# Nanobody design review: the cystatin domain of potato multicystatin

Target, a cystatin domain of Solanum tuberosum multicystatin: KTGGIINVPNPNSPEFQDLARFAVQDYNNTQNAHLEFVENLNVKEQLVSGMMYYITLAATDAGNKKEYEAKIWVKEWEDFKKVIDFKLVGNDSAK

Starting nanobody, numbered sequentially: QVQLQESGGGLVQAGGSLRLSCAASGNTSGLRYFGWYRQAPGKEREFVAAITVDGGTEYADSVKGRFTISRDNAKNTVYLQMNSLKPEDTAVYYCASGLKRYWGQGTQVTVSS

Modelled complex:
Amino acid sequence: KTGGIINVPNPNSPEFQDLARFAVQDYNNTQNAHLEFVENLNVKEQLVSGMMYYITLAATDAGNKKEYEAKIWVKEWEDFKKVIDFKLVGNDSAK
Amino acid sequence: QVQLQESGGGLVQAGGSLRLSCAASGNTSGLRYFGWYRQAPGKEREFVAAITVDGGTEYADSVKGRFTISRDNAKNTVYLQMNSLKPEDTAVYYCASGLKRYWGQGTQVTVSS
């Protein structure tokens, strides 16, 4: 059963910050990068087999604050979580 | 911060029933689902049942048809009705939420033959 994508209230609650840090650490490990998590900007969820989370987060890359989107699949009852996608989507510099 | 408190455990004969409760307090507005887990001595903690904010439920195969999870949103409480209990259901039962960030203290269920 698949639900629609809906906004999660309180995107910076500790549980969502932990999930975002998991995604940043995964990216750092797989890409040999050194991003430092700053904050979540938005969290969306979708009921799938488990829950799919779409997190817009800020992290610093060599001191420069940038925005990323992470897609994380969580099956909490199986102790499973997997970063499905993690990409740079913008930076916080104004034009 | 969220606090979860289980209650309703105890000693029961095989074939009997128990109803566990998990009361949530604190900043609960961001909690999207609740789960029951159990751990028997010498075994890893295992999933029992979960209920989402939309009312969807999931059950471990070992408890399907015997256990029912439900919630009372007005009381911020989740229940686990356990029927047809077996000795292998003996365990400490835990309530969890917040992507397993928040756990209750556990309540002992002992099923005698």
């Amino acid at each position: 059963k698949t639900g629609g994508i809906i906004n999660v209230p309180n995107p910076n609650s500790p549980e969502f910050q932990d999930l975002a840090r998991f995604a940043v650490q995964d990216y750092n490990n797989t890409q040999n990068a050194h991003l430092e998590f700053v904050e979540n900007l938005n969290v969306k969820e979708q009921l799938v087999s488990g829950m799919m989370y779409y997190i817009t987060l800020a992290a610093t890359d060599a001191g420069n604050k940038k925005e990323y989107e992470a897609k994380i699949w969580v099956k909490e009852w199986e102790d499973f979580k997997k970063v499905i996608d993690f990409k740079l989507v913008g930076n916080d510099s104004a034009k | 911060q969220v606090q979860l408190q289980e209650s309703g455990g105890g000693l029961v004969q095989a074939g009997g029933s128990l109803r566990l409760s998990c009361a949530a307090s604190g900043n609960t507005s961001g909690l999207r689902y609740f789960g029951w887990y159990r751990q028997a001595p010498g075994k890893e903690r295992e999933f029992v049942a979960a209920i989402t904010v939309d009312g969807g439920t999931e059950y471990a195969d070992s408890v399907k048809g015997r256990f029912t999870i439900s919630r009372d949103n007005a009381k911020n409480t989740v229940y686990l009705q356990m029927n047809s209990l077996k000795p292998e259901d003996t365990a400490v039962y835990y309530c969890a939420s917040g992507l397993k960030r928040y756990w209750g203290q556990g309540t002992q269920v002992t099923v005698s033959s």

All structures and effects described here are computed predictions, not measurements.

## Round 1

The binder's CDR1 takes two changes: glycine 30 to arginine and arginine 32 to tyrosine. Gly30 grazes the target's Asn10 and Glu15, while Arg32 forms a salt bridge with its Glu45. The variant is predicted to bind more weakly. It has no dependable placement, and losing the charge pair is one possible cause.

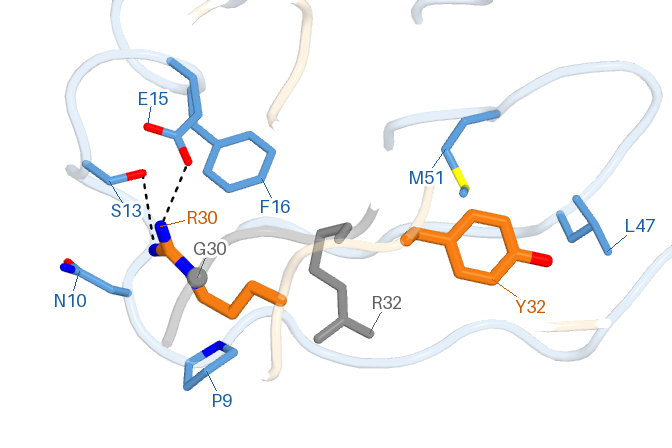
Arginine 32 to tyrosine and glycine 30 to arginine near the target's Asn10, Glu15 and Phe16, with old side chains gray, new ones orange and target residues blue. In every panel, a dashed line is a polar contact in that particular model; the description keeps to bonds found in a majority of the models.

## Round 2

Arginine 32 goes to lysine and, in CDR3, arginine 101 to asparagine. These arginines pair with the target's Glu45 and Asp18, respectively. Predicted binding is weaker, and the pose is uncertain. Lysine keeps the charge at 32, but asparagine cannot replace the salt bridge at 101.

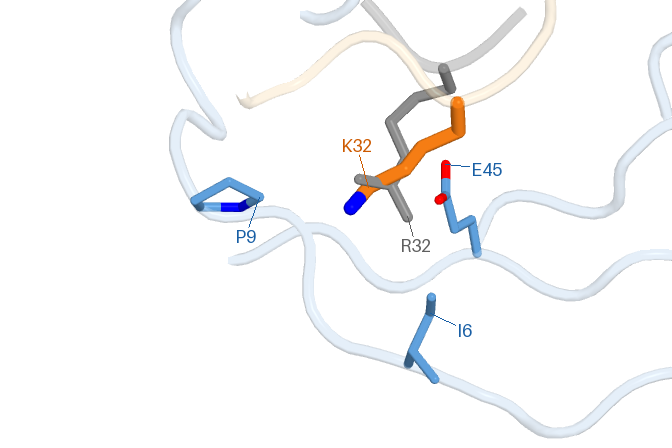
Arginine 32 to lysine, with the target's Ile6, Pro9 and Glu45.

## Round 3

This round changes arginine 32 to isoleucine and tyrosine 33 to leucine. Beside Arg32's salt bridge, Tyr33 packs against and hydrogen-bonds to the target's Glu76. The model expects weaker binding and settles on no clear arrangement, perhaps because neither replacement offers a polar group to these glutamates.

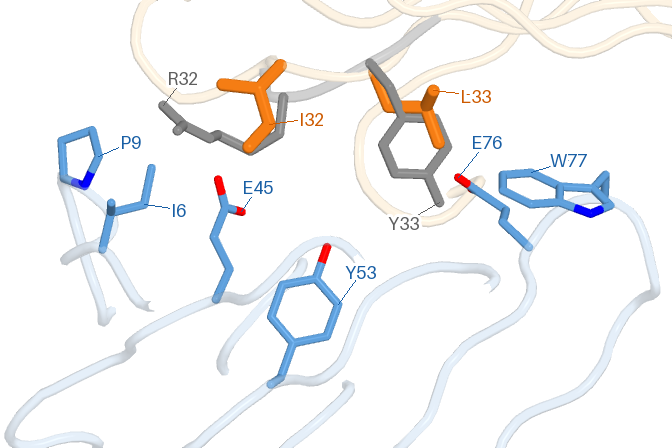
Arginine 32 to isoleucine and tyrosine 33 to leucine, overlaid on the working design's pose near the target's Glu45, Glu76 and Trp77.

## Round 4

Tyrosine 33 becomes valine, and lysine 100 in CDR3 becomes aspartate. Both old residues hydrogen-bond to the target's Glu76, and Lys100 also pairs with its Asp79. This design is predicted to bind more weakly. Its position is unresolved, though an aspartate might be repelled by those acids.

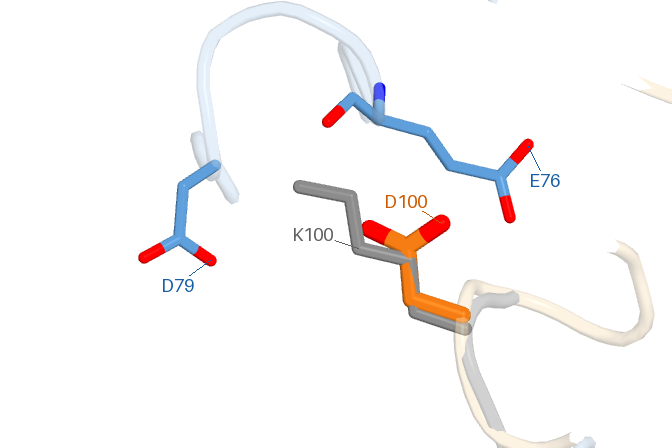
Lysine 100 to aspartate, with the target's Glu76 and Asp79.

## Round 5

CDR3 receives leucine 99 to isoleucine and arginine 101 to histidine. Leu99 lies against the target's Glu15, Phe16 and Tyr53, and Arg101 against its Pro14 and Asp18. The prediction is weaker binding, without a trustworthy pose. Histidine, shorter and mostly neutral, probably substitutes poorly in a salt bridge.

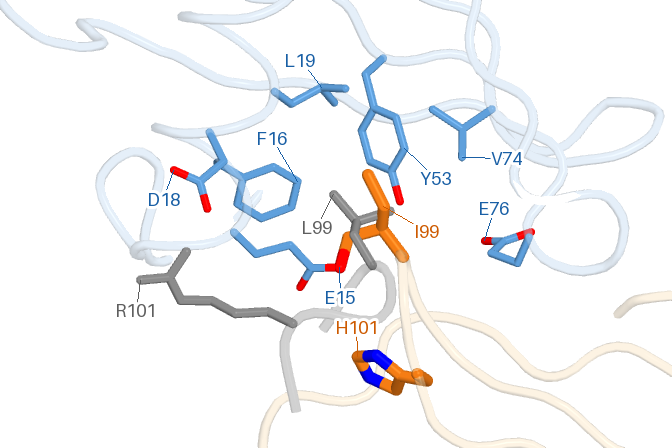
Leucine 99 to isoleucine and arginine 101 to histidine, with the target's Glu15, Phe16, Asp18 and Tyr53.

## Round 6

Arginine 32 to tyrosine is now combined with tyrosine 33 to leucine, at the positions touching the target's Glu45 and Glu76. The pair is predicted to bind more weakly, so the starting sequence remains the working design. No reliable contacts emerge to distinguish their effects.

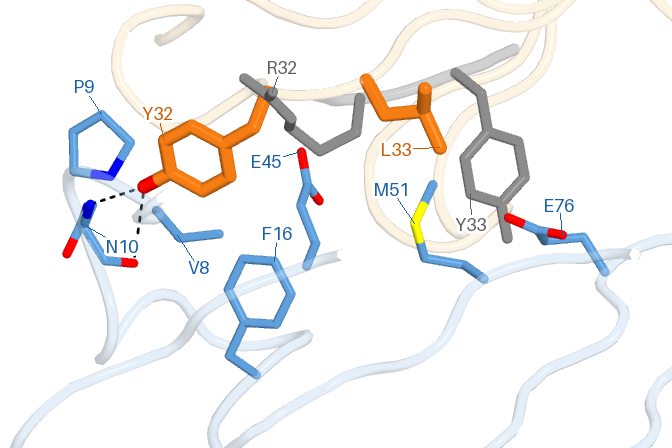
Arginine 32 to tyrosine and tyrosine 33 to leucine, with the target's Phe16, Glu45 and Glu76.

## Round 7

Aspartate 54 in CDR2 and lysine 100 both change to asparagine. Asp54 has no consistent partner, whereas Lys100 engages the target's Glu76 and Asp79. The variant is predicted to bind far more tightly and becomes the working design.

Asn54 brushes the target's Ile6, Glu45, Leu47 and Met51. Asn100 still packs against Glu76 but lacks lysine's hydrogen bonds and salt bridge. The binder's Tyr37 gains a hydrogen bond to the Glu76 backbone, and its Tyr102 packs against Glu15. Removing a negative charge near Glu45 may help, but neither change is tested alone.

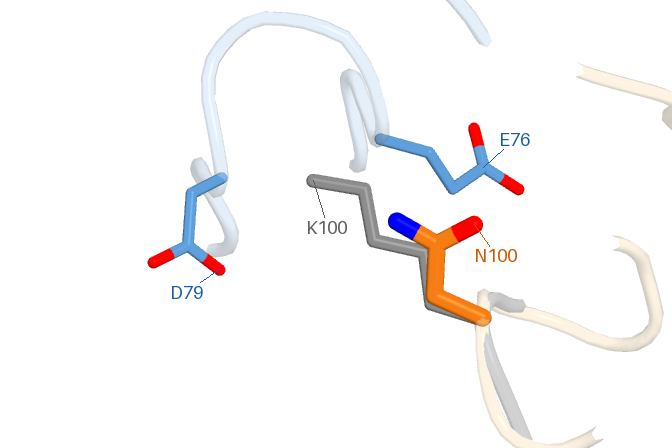
Lysine 100 to asparagine, with the target's Glu76 and Asp79.

## Round 8

Tyrosine 33 changes to leucine and glycine 56, in CDR2, to alanine. Tyr33 now rests on the target's Glu76 and Trp77, while Gly56 makes no stable contact. Modelled binding weakens. Ala56 reaches the target's Leu47, but Leu33 only skims Met51 and Glu76. The binder's Tyr37 and Tyr102 lose their hydrogen bonds, which may outweigh the added packing.

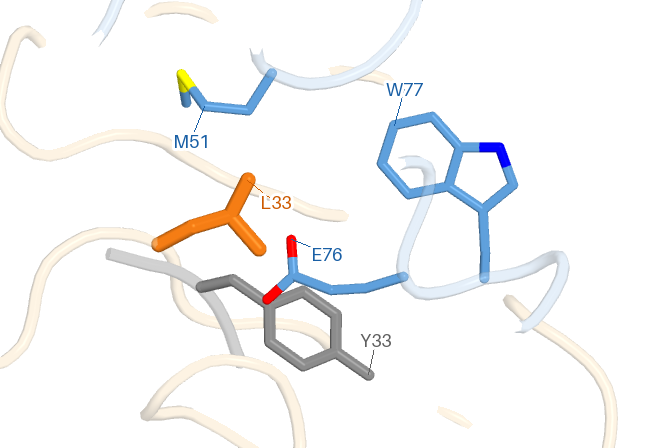
Tyrosine 33 to leucine, with the target's Met51, Glu76 and Trp77.

## Round 9

Tyrosine 33 to leucine comes with leucine 99 to arginine. Tyr33 touches the target's Glu76 and Trp77, and Leu99 sits among its Glu15, Phe16, Leu19, Tyr53 and Glu76. This combination is predicted to bind far more weakly. No firm pose results, plausibly because the hydrophobic center of that patch accommodates a charge poorly.

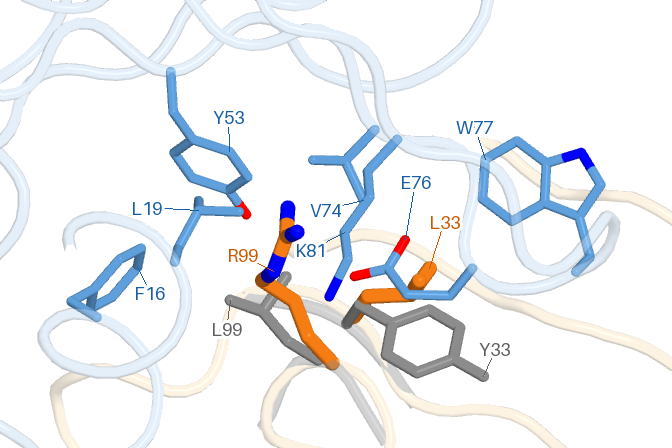
Leucine 99 to arginine and tyrosine 33 to leucine, overlaid on the working design's pose near the target's Phe16, Leu19, Tyr53 and Trp77.

## Round 10

Tyrosine 33, against the target's Glu76 and Trp77, goes to isoleucine, and the lightly contacting change site, asparagine 54, returns to aspartate. Weaker binding is predicted. Ile33 trades Trp77 for Met51, and Asp54 loses its light contacts. This fits the idea that an acid is unwelcome near Glu45, without isolating it.

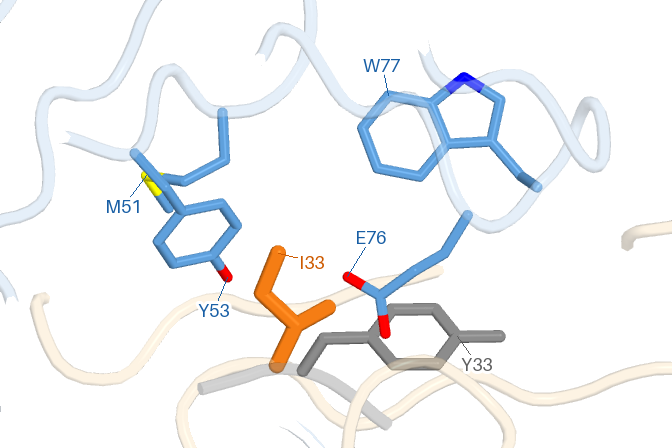
Tyrosine 33 to isoleucine, with the target's Met51, Glu76 and Trp77.

## Round 11

The changes are tyrosine 33 to proline and arginine 101 to tyrosine. Tyr33 contacts the target's Glu76 and Trp77, while Arg101 lies along Pro14 and Glu15 and pairs with Asp18. The design is expected to bind much more weakly.

Pro33 packs only against Met51. Tyr101 keeps the packing but not the salt bridge, and the binder's Arg32 switches from Glu45 to Glu15. Losing both original charge pairs is a likely cost, and proline may also distort CDR1.

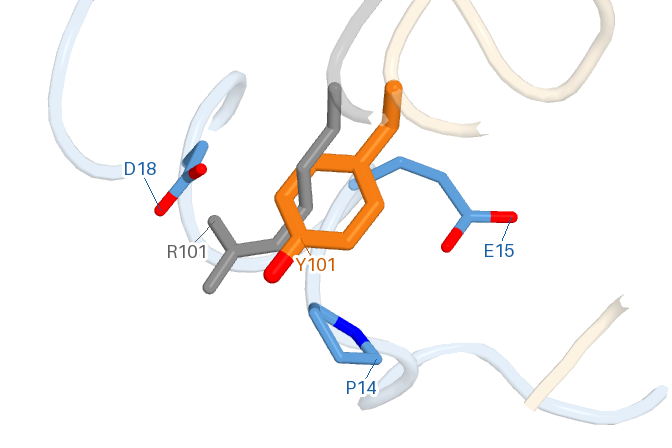
Arginine 101 to tyrosine, with the target's Pro14, Glu15 and Asp18.

## Round 12

Arginine 32 becomes proline and arginine 101 becomes lysine. Arg32 touches the target's Val8 and pairs with Glu45, while Arg101 pairs with Asp18. Predicted binding is far weaker, with the placement in doubt. Proline removes a charge and constrains the backbone, so lysine's adequacy at 101 remains unknown.

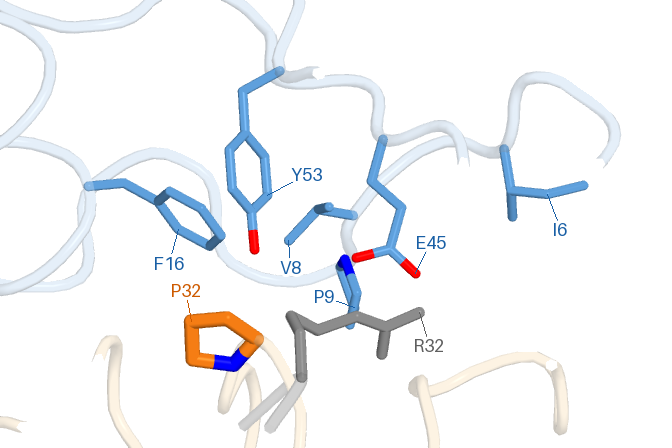
Arginine 32 to proline, with the target's Val8, Phe16 and Glu45.

## Round 13

This round joins arginine 32 to tyrosine with leucine 99 to arginine. The old residues contact the target's Glu45 and its Phe16, Leu19 and Tyr53 patch, respectively. The variant is predicted to bind far more weakly and cannot be placed reliably. It may suffer from both a lost salt bridge and a poorly housed charge.

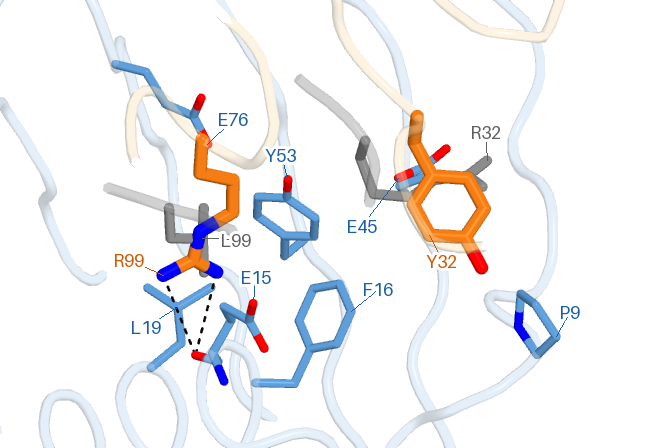
Leucine 99 to arginine and arginine 32 to tyrosine, with the target's Phe16, Leu19, Glu45 and Tyr53.

## Round 14

Glycine 30 changes to serine and tyrosine 33 to valine. Gly30 lightly touches the target's Val8 to Asn10, Glu15 and Phe16, and Tyr33 contacts Glu76 and Trp77. The result is predicted to bind more tightly, and both changes enter the working design.

Ser30 hydrogen-bonds to Glu15 and packs against Phe16, while Val33 keeps the Glu76 contact. The binder's Tyr37 loses its hydrogen bond but joins Ala50 against the target's Trp77. Serine's small hydroxyl seems suited to this spot, and valine may let neighbors approach, though their contributions are not separated.

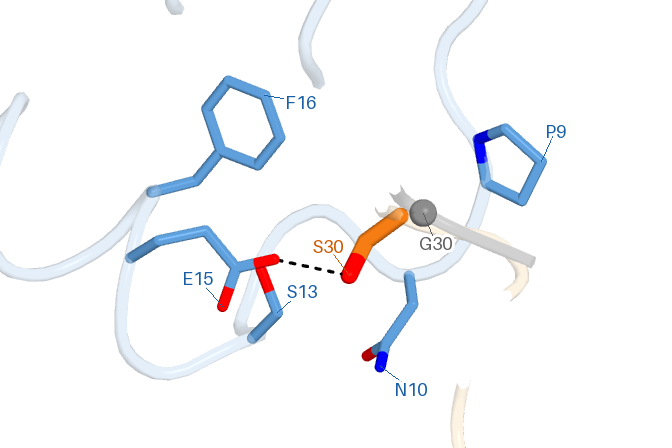
Glycine 30 to serine, with the target's Ser13, Glu15 and Phe16.

## Round 15

Valine 53 in CDR2 goes to asparagine, and tyrosine 102 in CDR3 to arginine. Val53 grazes the target's Glu45, and Tyr102 hydrogen-bonds to its Glu15. The model predicts much weaker binding. The pose is too uncertain to explain why, but offering arginine near an acid is evidently not enough.

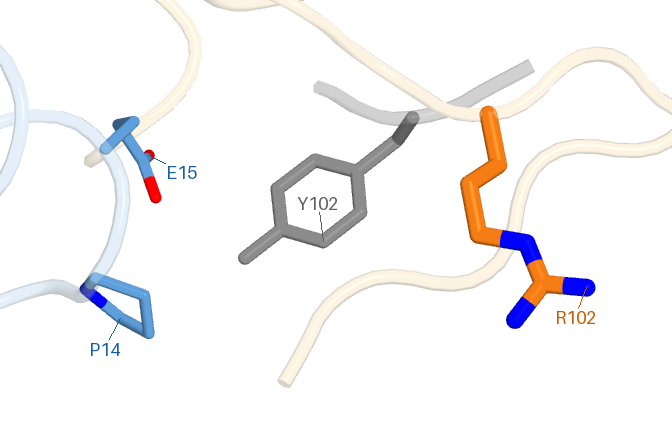
Tyrosine 102 to arginine, overlaid on the working design's pose beside the target's Pro14 and Glu15.

## Round 16

Leucine 99 becomes tyrosine and asparagine 100 becomes leucine. Leu99 occupies the target's Phe16, Leu19 and Tyr53 patch, with Asn100 against Glu76. This variant is predicted to bind far more weakly. Tyr99 reaches Val74 but loses Phe16 and Tyr53, and Leu100 scarcely meets Glu76. The hydroxyl may push the ring out of position, or leucine may suit its acidic neighbor poorly.

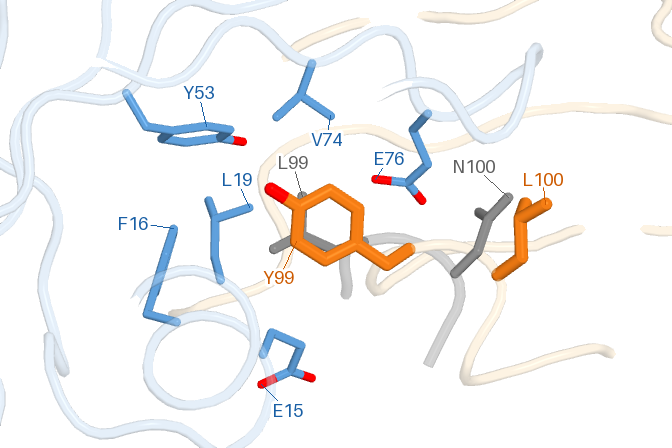
Leucine 99 to tyrosine and asparagine 100 to leucine, with the target's Phe16, Tyr53, Val74 and Glu76.

## Round 17

Valine 33 changes to leucine and glycine 98, in CDR3, to arginine. Val33 packs against the target's Glu76, and Gly98 just reaches its Glu15. Binding is predicted to weaken greatly. Crowding by the larger side chains is possible, but there is no dependable pose to confirm it.

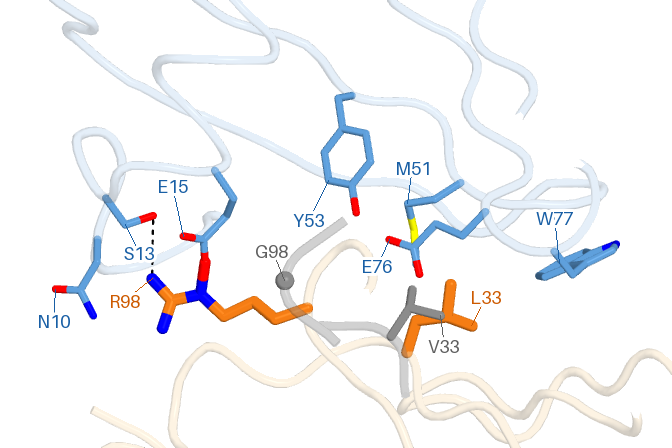
Valine 33 to leucine and glycine 98 to arginine, with the target's Glu15, Tyr53 and Glu76.

## Round 18

Threonine 52 in CDR2 goes to leucine and leucine 99 to phenylalanine. Thr52 contacts the target's Leu47 and Met51, and Leu99 its Glu15, Phe16, Leu19, Tyr53 and Glu76. The variant is predicted to bind more tightly, and both changes are kept.

Leu52 extends its packing to the target's Gly50 and Trp77. Phe99 keeps leucine's partners and adds Val74 and a backbone hydrogen bond to Glu76. The binder's Ser30 also gains a hydrogen bond to Ser13, while Asn100 leaves Glu76. Both larger side chains probably fill hydrophobic surfaces more completely.

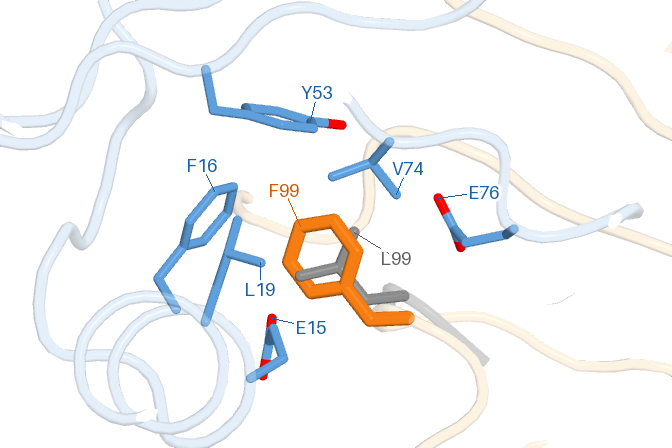
Leucine 99 to phenylalanine, with the target's Phe16, Leu19, Tyr53 and Val74.

## What the predictions favor

The best design, from round 18: QVQLQESGGGLVQAGGSLRLSCAASGNTSSLRVFGWYRQAPGKEREFVAAILVNGGTEYADSVKGRFTISRDNAKNTVYLQMNSLKPEDTAVYYCASGFNRYWGQGTQVTVSS

It carries Ser30, Val33, Leu52, Asn54, Phe99 and Asn100, has a confidently modelled interface, and is predicted to bind far more tightly than the start.

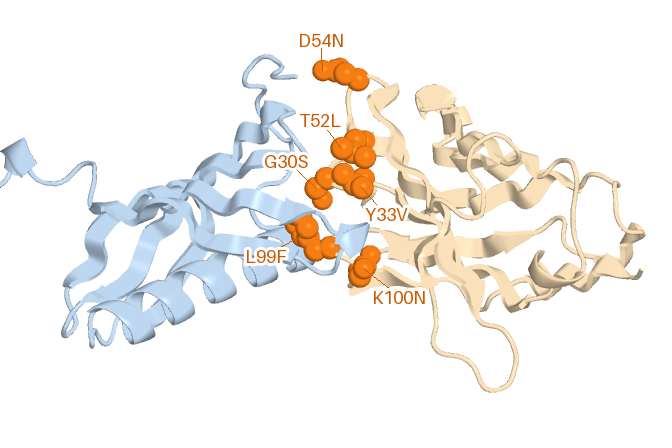
The final complex, with the target pale blue, the binder pale orange and side chains that differ from the start as orange spheres.

Because changes always come in pairs, individual preferences are inferences. The predictions favor nonpolar packing in two places. Phenylalanine at binder position 99 covers the target's Phe16, Leu19, Tyr53 and Val74. Leucine at 52 covers its Leu47 and Met51, and joins the binder's Val33, Phe47, Ala50 and Glu58 around Trp77.

The target's acids appear to want specific partners: the binder's Arg32 for Glu45, Arg101 for Asp18, and the hydroxyls of Ser30 and Tyr102 for Glu15. Neutral asparagines at 54 and 100 accompany the largest predicted gain, although neither holds a steady contact in the final model.

The predictions argue against replacing Arg32 or Arg101, and against aspartate at 54 or 100, arginine or tyrosine at 99, leucine or proline at 33, and arginine at 30, 98 or 102.